# Shaping a nanobody against an HPr family phosphocarrier protein

The target is an HPr family phosphocarrier protein from Poribacteria bacterium.

Target sequence: MVAKKNIIVSMRIDVKKANRIADVAKGFESKISLQKELMKANAKSIMGVIMLVADEGDELEIIADGVDSDAAIKTLENLISG

Starting nanobody, numbered sequentially along the chain: EVKLVESGGGLVQPGGSLRLSCAASGFTVSSNLMGWYRQTPGKQRDLVADIRPFGGIIYGDSVKGRFTISRDNTKNTVYLQMNSLKPEDTAVYYCARIDVTDSSDIFYWGQGTQVTVSS

In silico complex, binder last:
């Protein structure tokens, strides 16, 4: 099951935040991507998340494909936008 | 051997400017995640700025608009231009190379350079 949601970044994604996002994302069975404009990154990869260069106010799309996709989106939205 | 040497710190009055340099050897700065962090006694090192491979930049909230990170690939050097300095900018400033994989991050630090903002 594929779920998608557009969110707004509430806090710059530095190395510490990217590490936290990847750790949280790894807790889900779903394949999870974050997309900024044309760039798409594996949310379970610290380097992938860092390469988005996401700053406060940027729009990201969370894309989750798996049995826990809704929970994954909810959790990552709270982490990135909350 | 990865080596980072910071320079350019010193004593400056509020409102002043300093430019920090980080000369790197043993690797190419343009191919790596590089950053400036700062630390006051008893606190963790906080992000000041980082520059990603291919040029993406993130700043810490308290320095945005006042500080500029840059690099000179021909000199293999990363810079931090600090303008409109405030007493709360007083700290030891560290240059870092951050090795990041899918699952880990490892920091390689310089020795640090002291910046003191005081009248």
């Amino acid at each position: 099951m594929v779920a998608k949601k557009n969110i707004i970044v509430s806090m710059r994604i530095d190395v510490k935040k990217a590490n936290r996002i990847a750790d949280v994302a790894k807790g889900f069975e779903s394949k999870i991507s974050l997309q900024k404009e044309l760039m798409k990154a594996n949310a379970k990869s610290i380097m992938g998340v860092i390469m988005l260069v996401a700053d406060e106010g940027d729009e990201l799309e969370i894309i989750a494909d798996g049995v826990d996709s809704d929970a994954a989106i909810k959790t990552l939205e709270n982490l990135i936008s909350g | 051997e990865v080596k980072l040497v910071e320079s350019g710190g010193g004593l400056v009055q509020p409102g002043g400017s300093l430019r920090l340099s980080c000369a790197a050897s043993g690797f190419t700065v343009s191919s790596n995640l590089m950053g400036w962090y700062r630390q006051t006694p008893g606190k963790q090192r906080d992000l000041v700025a980082d520059i990603r491979p291919f040029g993406g930049i993130i700043y810490g909230d308290s320095v945005k608009g006042r500080f500029t990170i840059s690099r000179d690939n021909t000199k293999n050097t990363v810079y931090l231009q600090m303008n409109s300095l405030k007493p709360e900018d007083t700290a030891v400033y560290y240059c870092a190379r951050i090795d990041v994989t899918d699952s880990s991050d490892i920091f390689y630090w310089g020795q640090g350079t002291q910046v003191t903002v005081s009248s």

All structures and binding effects described here are computed predictions, with no experimental measurements behind them.

## The surface around target V15 and I50

What happens with L33->V, which shortens a hydrophobic side chain in the binder's CDR1? The mutation is predicted to be advantageous. L33 rests against target I50, whereas V33 only grazes target V15 and I50, and binder D105 gains packing against target N19. The smaller residue may let the neighboring loops settle more comfortably. V33 is carried forward.

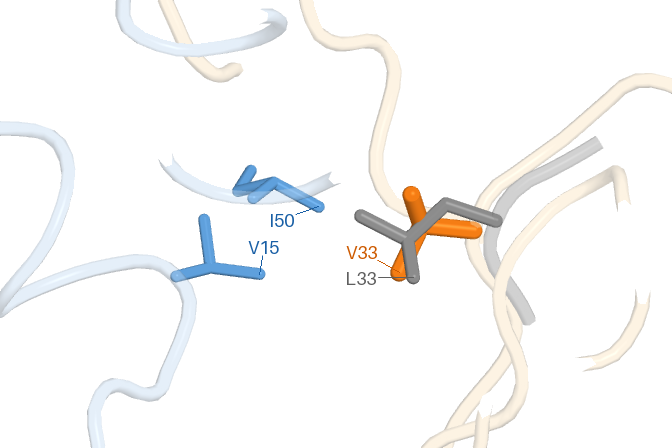
L33->V beside target V15 and I50, with the old side chain in gray, the new one in orange and target residues in blue. Here and below, any dashes link polar atoms that lie close in one sampled model; the discussion ignores those that don't recur across predictions.

How does the best design so far respond to D105->G in CDR3? It suffers a large predicted loss. D105 lies against target V15 and N19, hydrogen-bonds to N19 and forms a salt bridge with K16. Glycine has no side chain for these jobs and may also loosen the loop, which could explain why no reliable bound arrangement emerges. D105 stays.

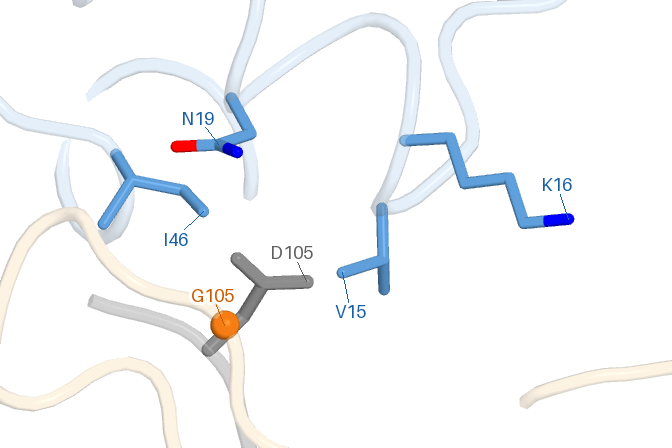
D105->G with target V15, K16, N19 and I46.

What about I58->R, which puts a long, positive side chain in CDR2? This is predicted to destabilize the complex severely. I58 sits against target R12, V53 and D55, while the arginine design cannot be placed with confidence. Pairing with D55 might seem possible, but the extra length and the like charge of R12 probably count for more.

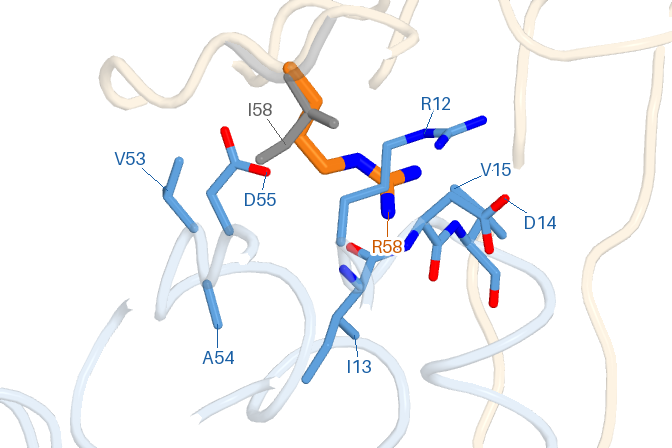
I58->R laid onto the earlier design's pose, with target residues including R12, V53 and D55.

Back in CDR1, what does an aromatic ring do in V33->F? It is predicted to be highly damaging. The light contact of V33 with target V15 and I50 gives way to an uncertain binding mode. With valine ahead of leucine and phenylalanine far behind valine, the simplest inference is that space here is limited.

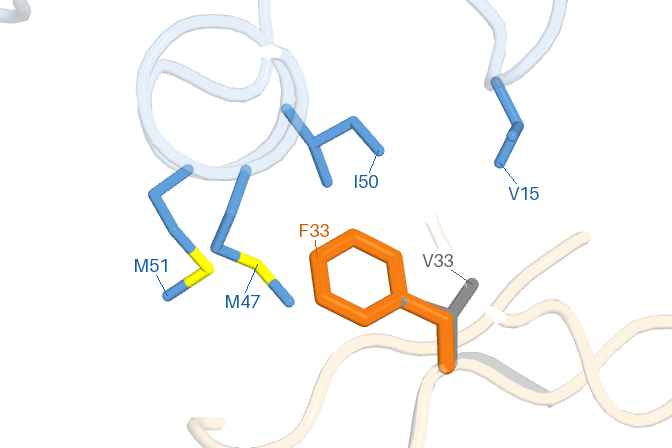
V33->F overlaid on the earlier design's pose, near target V15, M47, I50 and M51.

## CDR3 and the flanks of the interface

Does one extra carbon matter, as in V100->I in CDR3? Here it brings a large predicted loss. V100 nestles against I46, M47 and I50, a hydrophobic patch on a target helix, and the isoleucine design has no dependable placement. Since the chemistry hardly changes, a tight fit is the likely constraint.

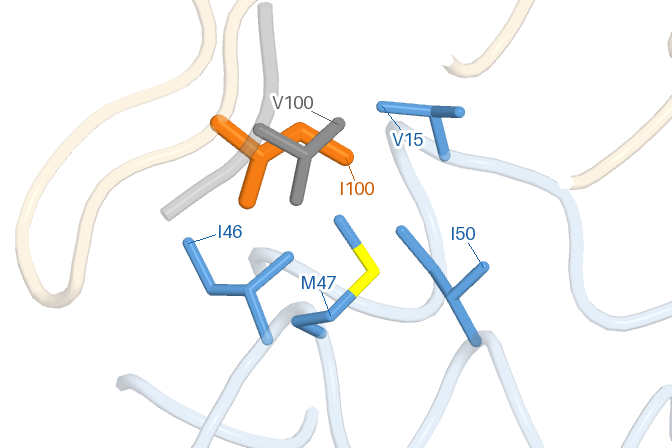
V100->I among target V15, I46, M47 and I50.

Further along CDR3, how does the polar-to-hydrophobic mutation S104->L fare? It is predicted to destabilize the complex greatly. Leucine, like serine, merely brushes target I46. Meanwhile binder T101 loses its backbone hydrogen bond to target M47, and binder D102 loses both its hydrogen bond and its packing with target S45. D102 does gain a backbone hydrogen bond with target K26, but the loop appears to shift at a greater cost than that bond repays.

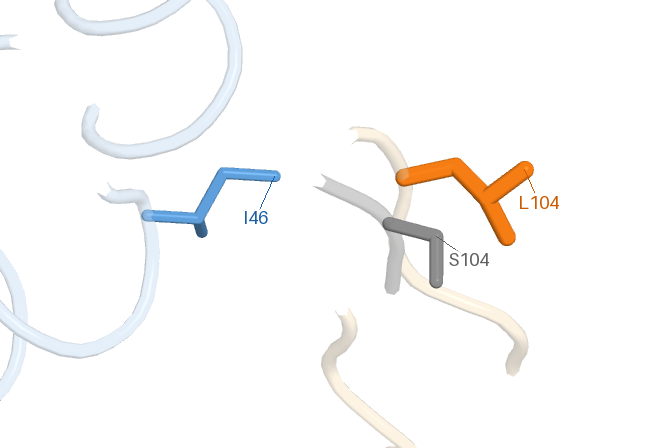
S104->L next to target I46.

What if binder position 100 has no side chain at all, as in V100->G? The predicted loss is large. Glycine cannot cover target I46, M47 and I50 as valine does, and the model offers no trustworthy complex. Taken with the isoleucine result, this suggests that the patch needs filling by something very close to valine in size. V100 remains.

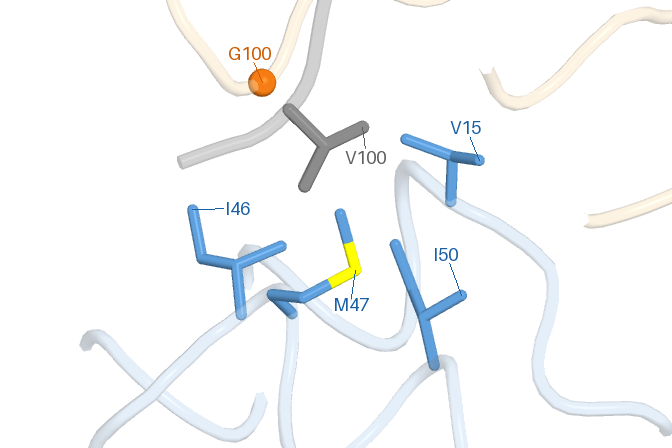
V100->G superimposed on the earlier design's pose, with target V15, I46, M47 and I50.

What is the effect of Y59->F, which removes a hydroxyl group in CDR2? It is predicted to be tolerated, with essentially no change. Either ring makes only glancing contact with target R12, so the hydroxyl seems to contribute little. The best design so far keeps Y59.

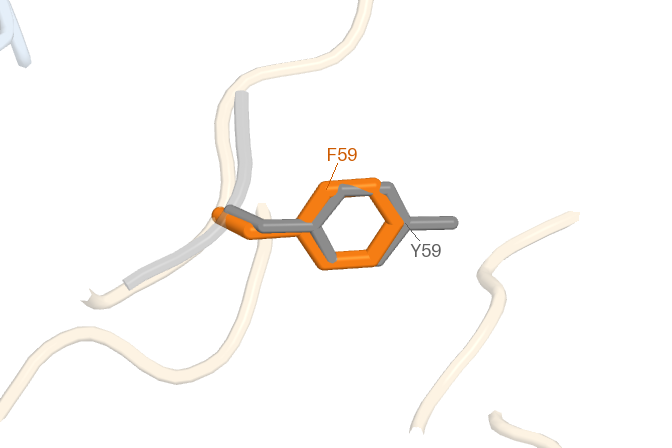
Y59->F, with no target residue close enough to be drawn.

CDR3 already carries several aspartates, so what comes of adding another with S103->D? The result is a predicted gain. S103 only skims target K26 and I46, whereas D103 forms a salt bridge with K26. The carboxylate probably helps by giving this helical lysine a partner of opposite charge. D103 joins V33 in the best design so far.

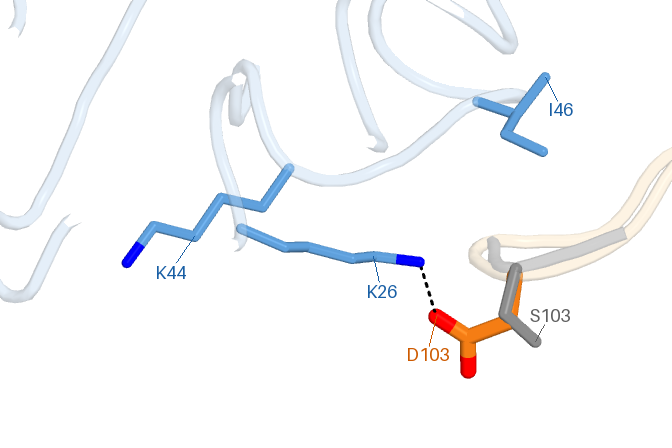
S103->D with target K26, K44 and I46.

## From target M51 across to V15

How does the design take P53->V, which replaces a proline in CDR2? The mutation is predicted to be very damaging. P53 leans on target M51, while valine keeps no consistent contact with the target. Both residues are nonpolar, so what matters may be the shape of the proline ring or the way it restrains the loop.

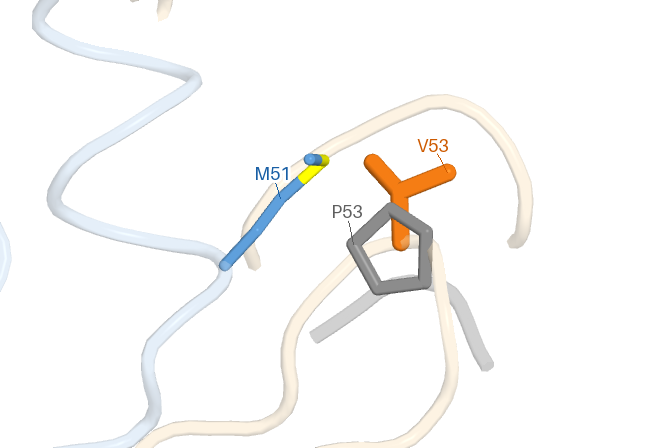
P53->V beside target M51.

Does it matter where a side chain branches, as I98->L in CDR3 asks? It does: the swap is predicted to destabilize the complex sharply. I98 presses against target V15, and with leucine the binding geometry becomes uncertain. Isoleucine's branch near the backbone may suit this spot, though the contacts alone do not explain so large an effect.

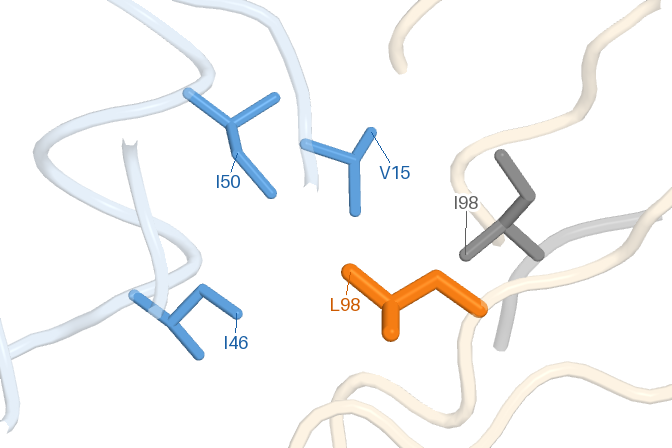
I98->L with target V15, I46 and I50.

At the start of CDR2, what follows from trading an acid for an aromatic ring in D50->Y? A large predicted loss follows. Binder D50 scarcely reaches target D14 and V15, and the tyrosine design finds no convincing placement. Removing a negative charge near D14 might look attractive, but the ring is plausibly too bulky for the space.

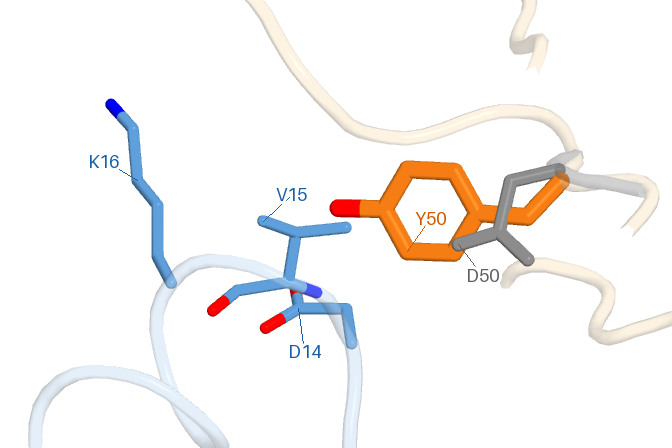
D50->Y laid onto the earlier design's pose, near target D14, V15 and K16.

## CDR2 and the target backbone

What does R52->L do, exchanging a charged CDR2 residue for a hydrophobic one? It is predicted to be severely damaging. R52 hydrogen-bonds to the backbone of target I13 and I50 and also lies against I50, tying together two stretches far apart in sequence. A leucine side chain cannot donate hydrogen bonds, which likely explains why this design lacks a well-defined complex.

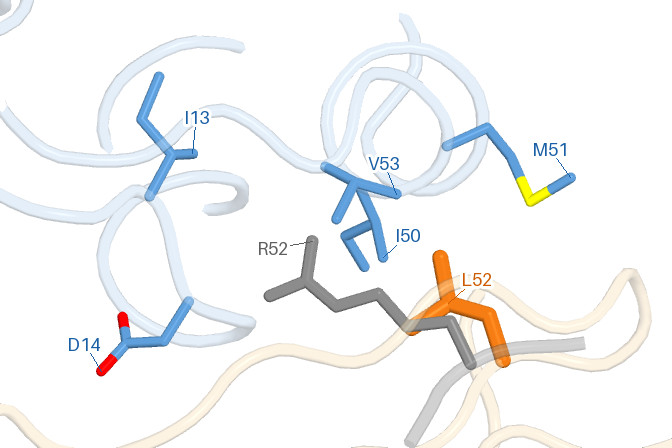
R52->L with target I13, D14, I50, M51 and V53.

Does I58->R behave differently now that the binder carries D103? No, it is again a large predicted loss. Isoleucine's fit against target R12, V53 and D55 is replaced by an unreliable arrangement. The added salt bridge in CDR3 apparently cannot offset a mismatch in CDR2.

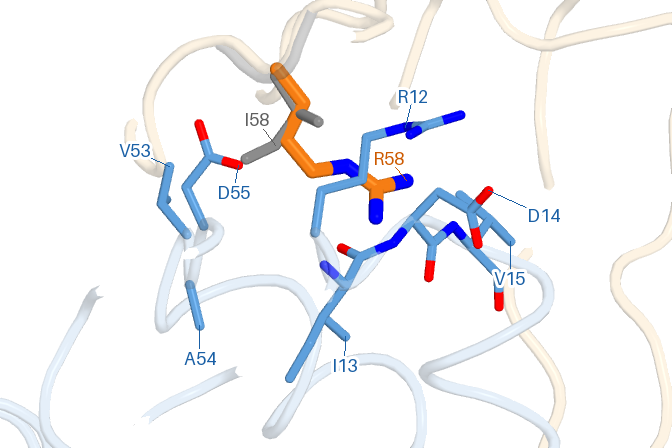
I58->R overlaid on the earlier design's pose, with target residues including R12, V53 and D55.

And if binder position 52 takes a beta-branched residue, through R52->I? This is predicted to destabilize the complex strongly, and the binder's placement is left in doubt. Isoleucine is no more able than leucine to reproduce arginine's hydrogen bonds to the backbone of target I13 and I50, so the missing polar group is the probable common cause.

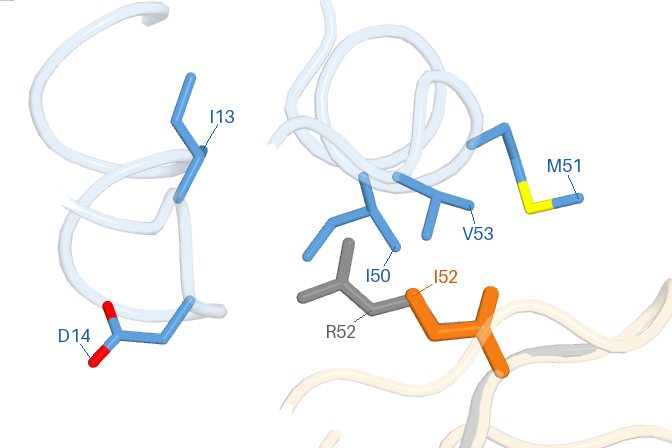
R52->I superimposed on the earlier design's pose, with target I13, D14, I50, M51 and V53.

What happens when a CDR2 glycine acquires a ring in G56->F? The mutation is predicted to be highly damaging. G56 makes only faint contact with target V53, and the phenylalanine design yields no credible binding mode. The ring may crowd the target, or the loop may need backbone angles that glycine adopts most easily.

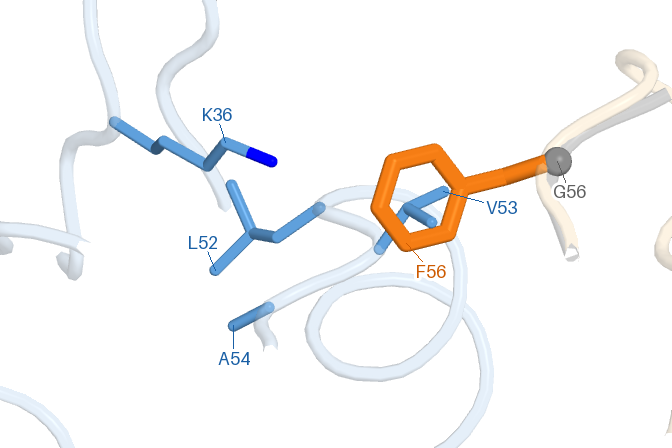
G56->F laid onto the earlier design's pose, near target K36, L52, V53 and A54.

Nearby in CDR2, how does F54->N fare, with a small amide replacing a ring? It is predicted to stabilize the complex. F54 rests on target M51, and N54 keeps that contact while adding a hydrogen bond to the M51 backbone. Binder framework residue L47 loses its packing against target R12, but the new bond seems to outweigh this. N54 is carried forward with V33 and D103.

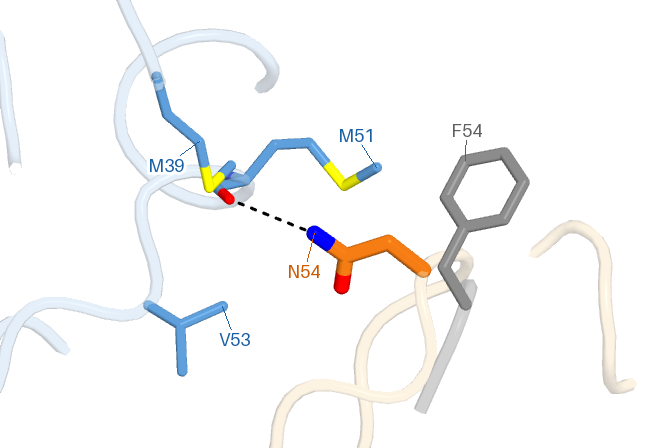
F54->N with target M39, M51 and V53.

With N54 in place, what does R52->I do? It brings a large predicted loss, this time with a complex that can be examined. I52 sits against target I50 and M51, but the hydrogen bonds to the I13 and I50 backbone are gone. Binder P53 leaves target M51, binder I58 trades target V53 and D55 for I50, and binder L47 regains target R12. This reshuffling suggests that R52 also holds CDR2 in position, a role that hydrophobic packing does not replace.

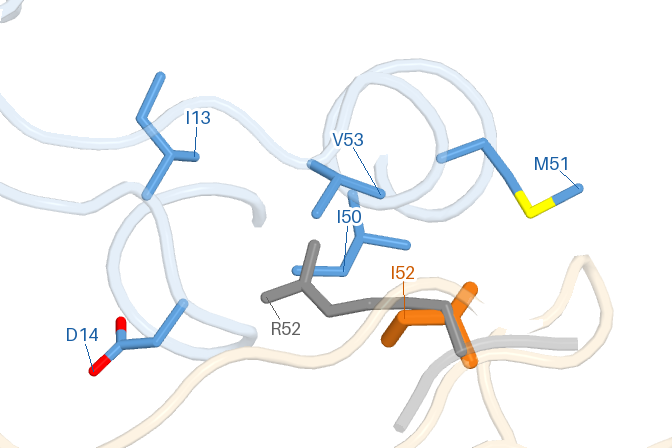
R52->I with target I13, D14, I50, M51 and V53.

## The interface as a whole

The best design overall is L33->V + F54->N + S103->D. It shows a large predicted gain over the start, and its interface is modelled with confidence.

Final sequence: EVKLVESGGGLVQPGGSLRLSCAASGFTVSSNVMGWYRQTPGKQRDLVADIRPNGGIIYGDSVKGRFTISRDNTKNTVYLQMNSLKPEDTAVYYCARIDVTDDSDIFYWGQGTQVTVSS

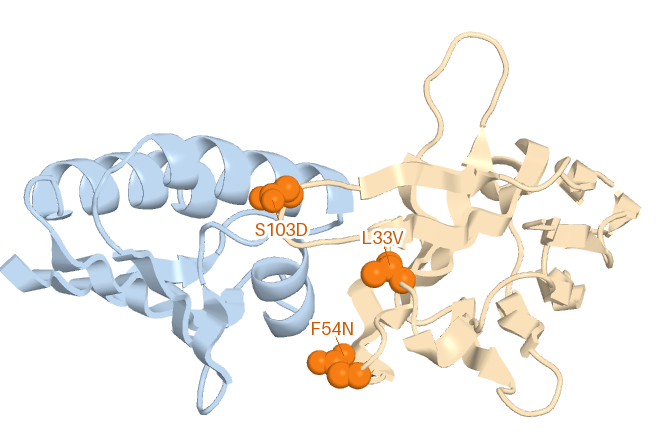
The whole final complex, with the target in pale blue, the binder in pale orange and the side chains that differ from the start as orange spheres.

The predictions favor a binder that covers the target's hydrophobic helical surface with closely fitted side chains. Binder V100 meets target I46, M47 and I50, binder I98 and F107 meet target V15, and binder P53 meets target M51. Binder I58 extends this packing to the target loops at R12, V53 and D55. Compact residues are preferred nearby: valine at binder position 33, aspartate at 50, glycine at 56 and serine at 104.

They also favor polar groups with specific partners. Binder R52 bonds to the target backbone at I13 and I50, and N54 does so at M51, while the backbone of binder T101 and D102 pairs with that of target M47 and I46. The CDR3 aspartates D102, D103 and D105 engage target S45, K26 and N19, respectively, and framework D61 and K64 form salt bridges with target R12 and D55.

The changes they disfavor in the binder are added bulk at 33, 50, 56 or 104, arginine at 58, hydrophobic replacements for R52, valine in place of P53, and glycine at 100 or 105. Even I98->L and V100->I carry large predicted losses, so this surface appears to want the exact shape of a side chain as much as its chemistry.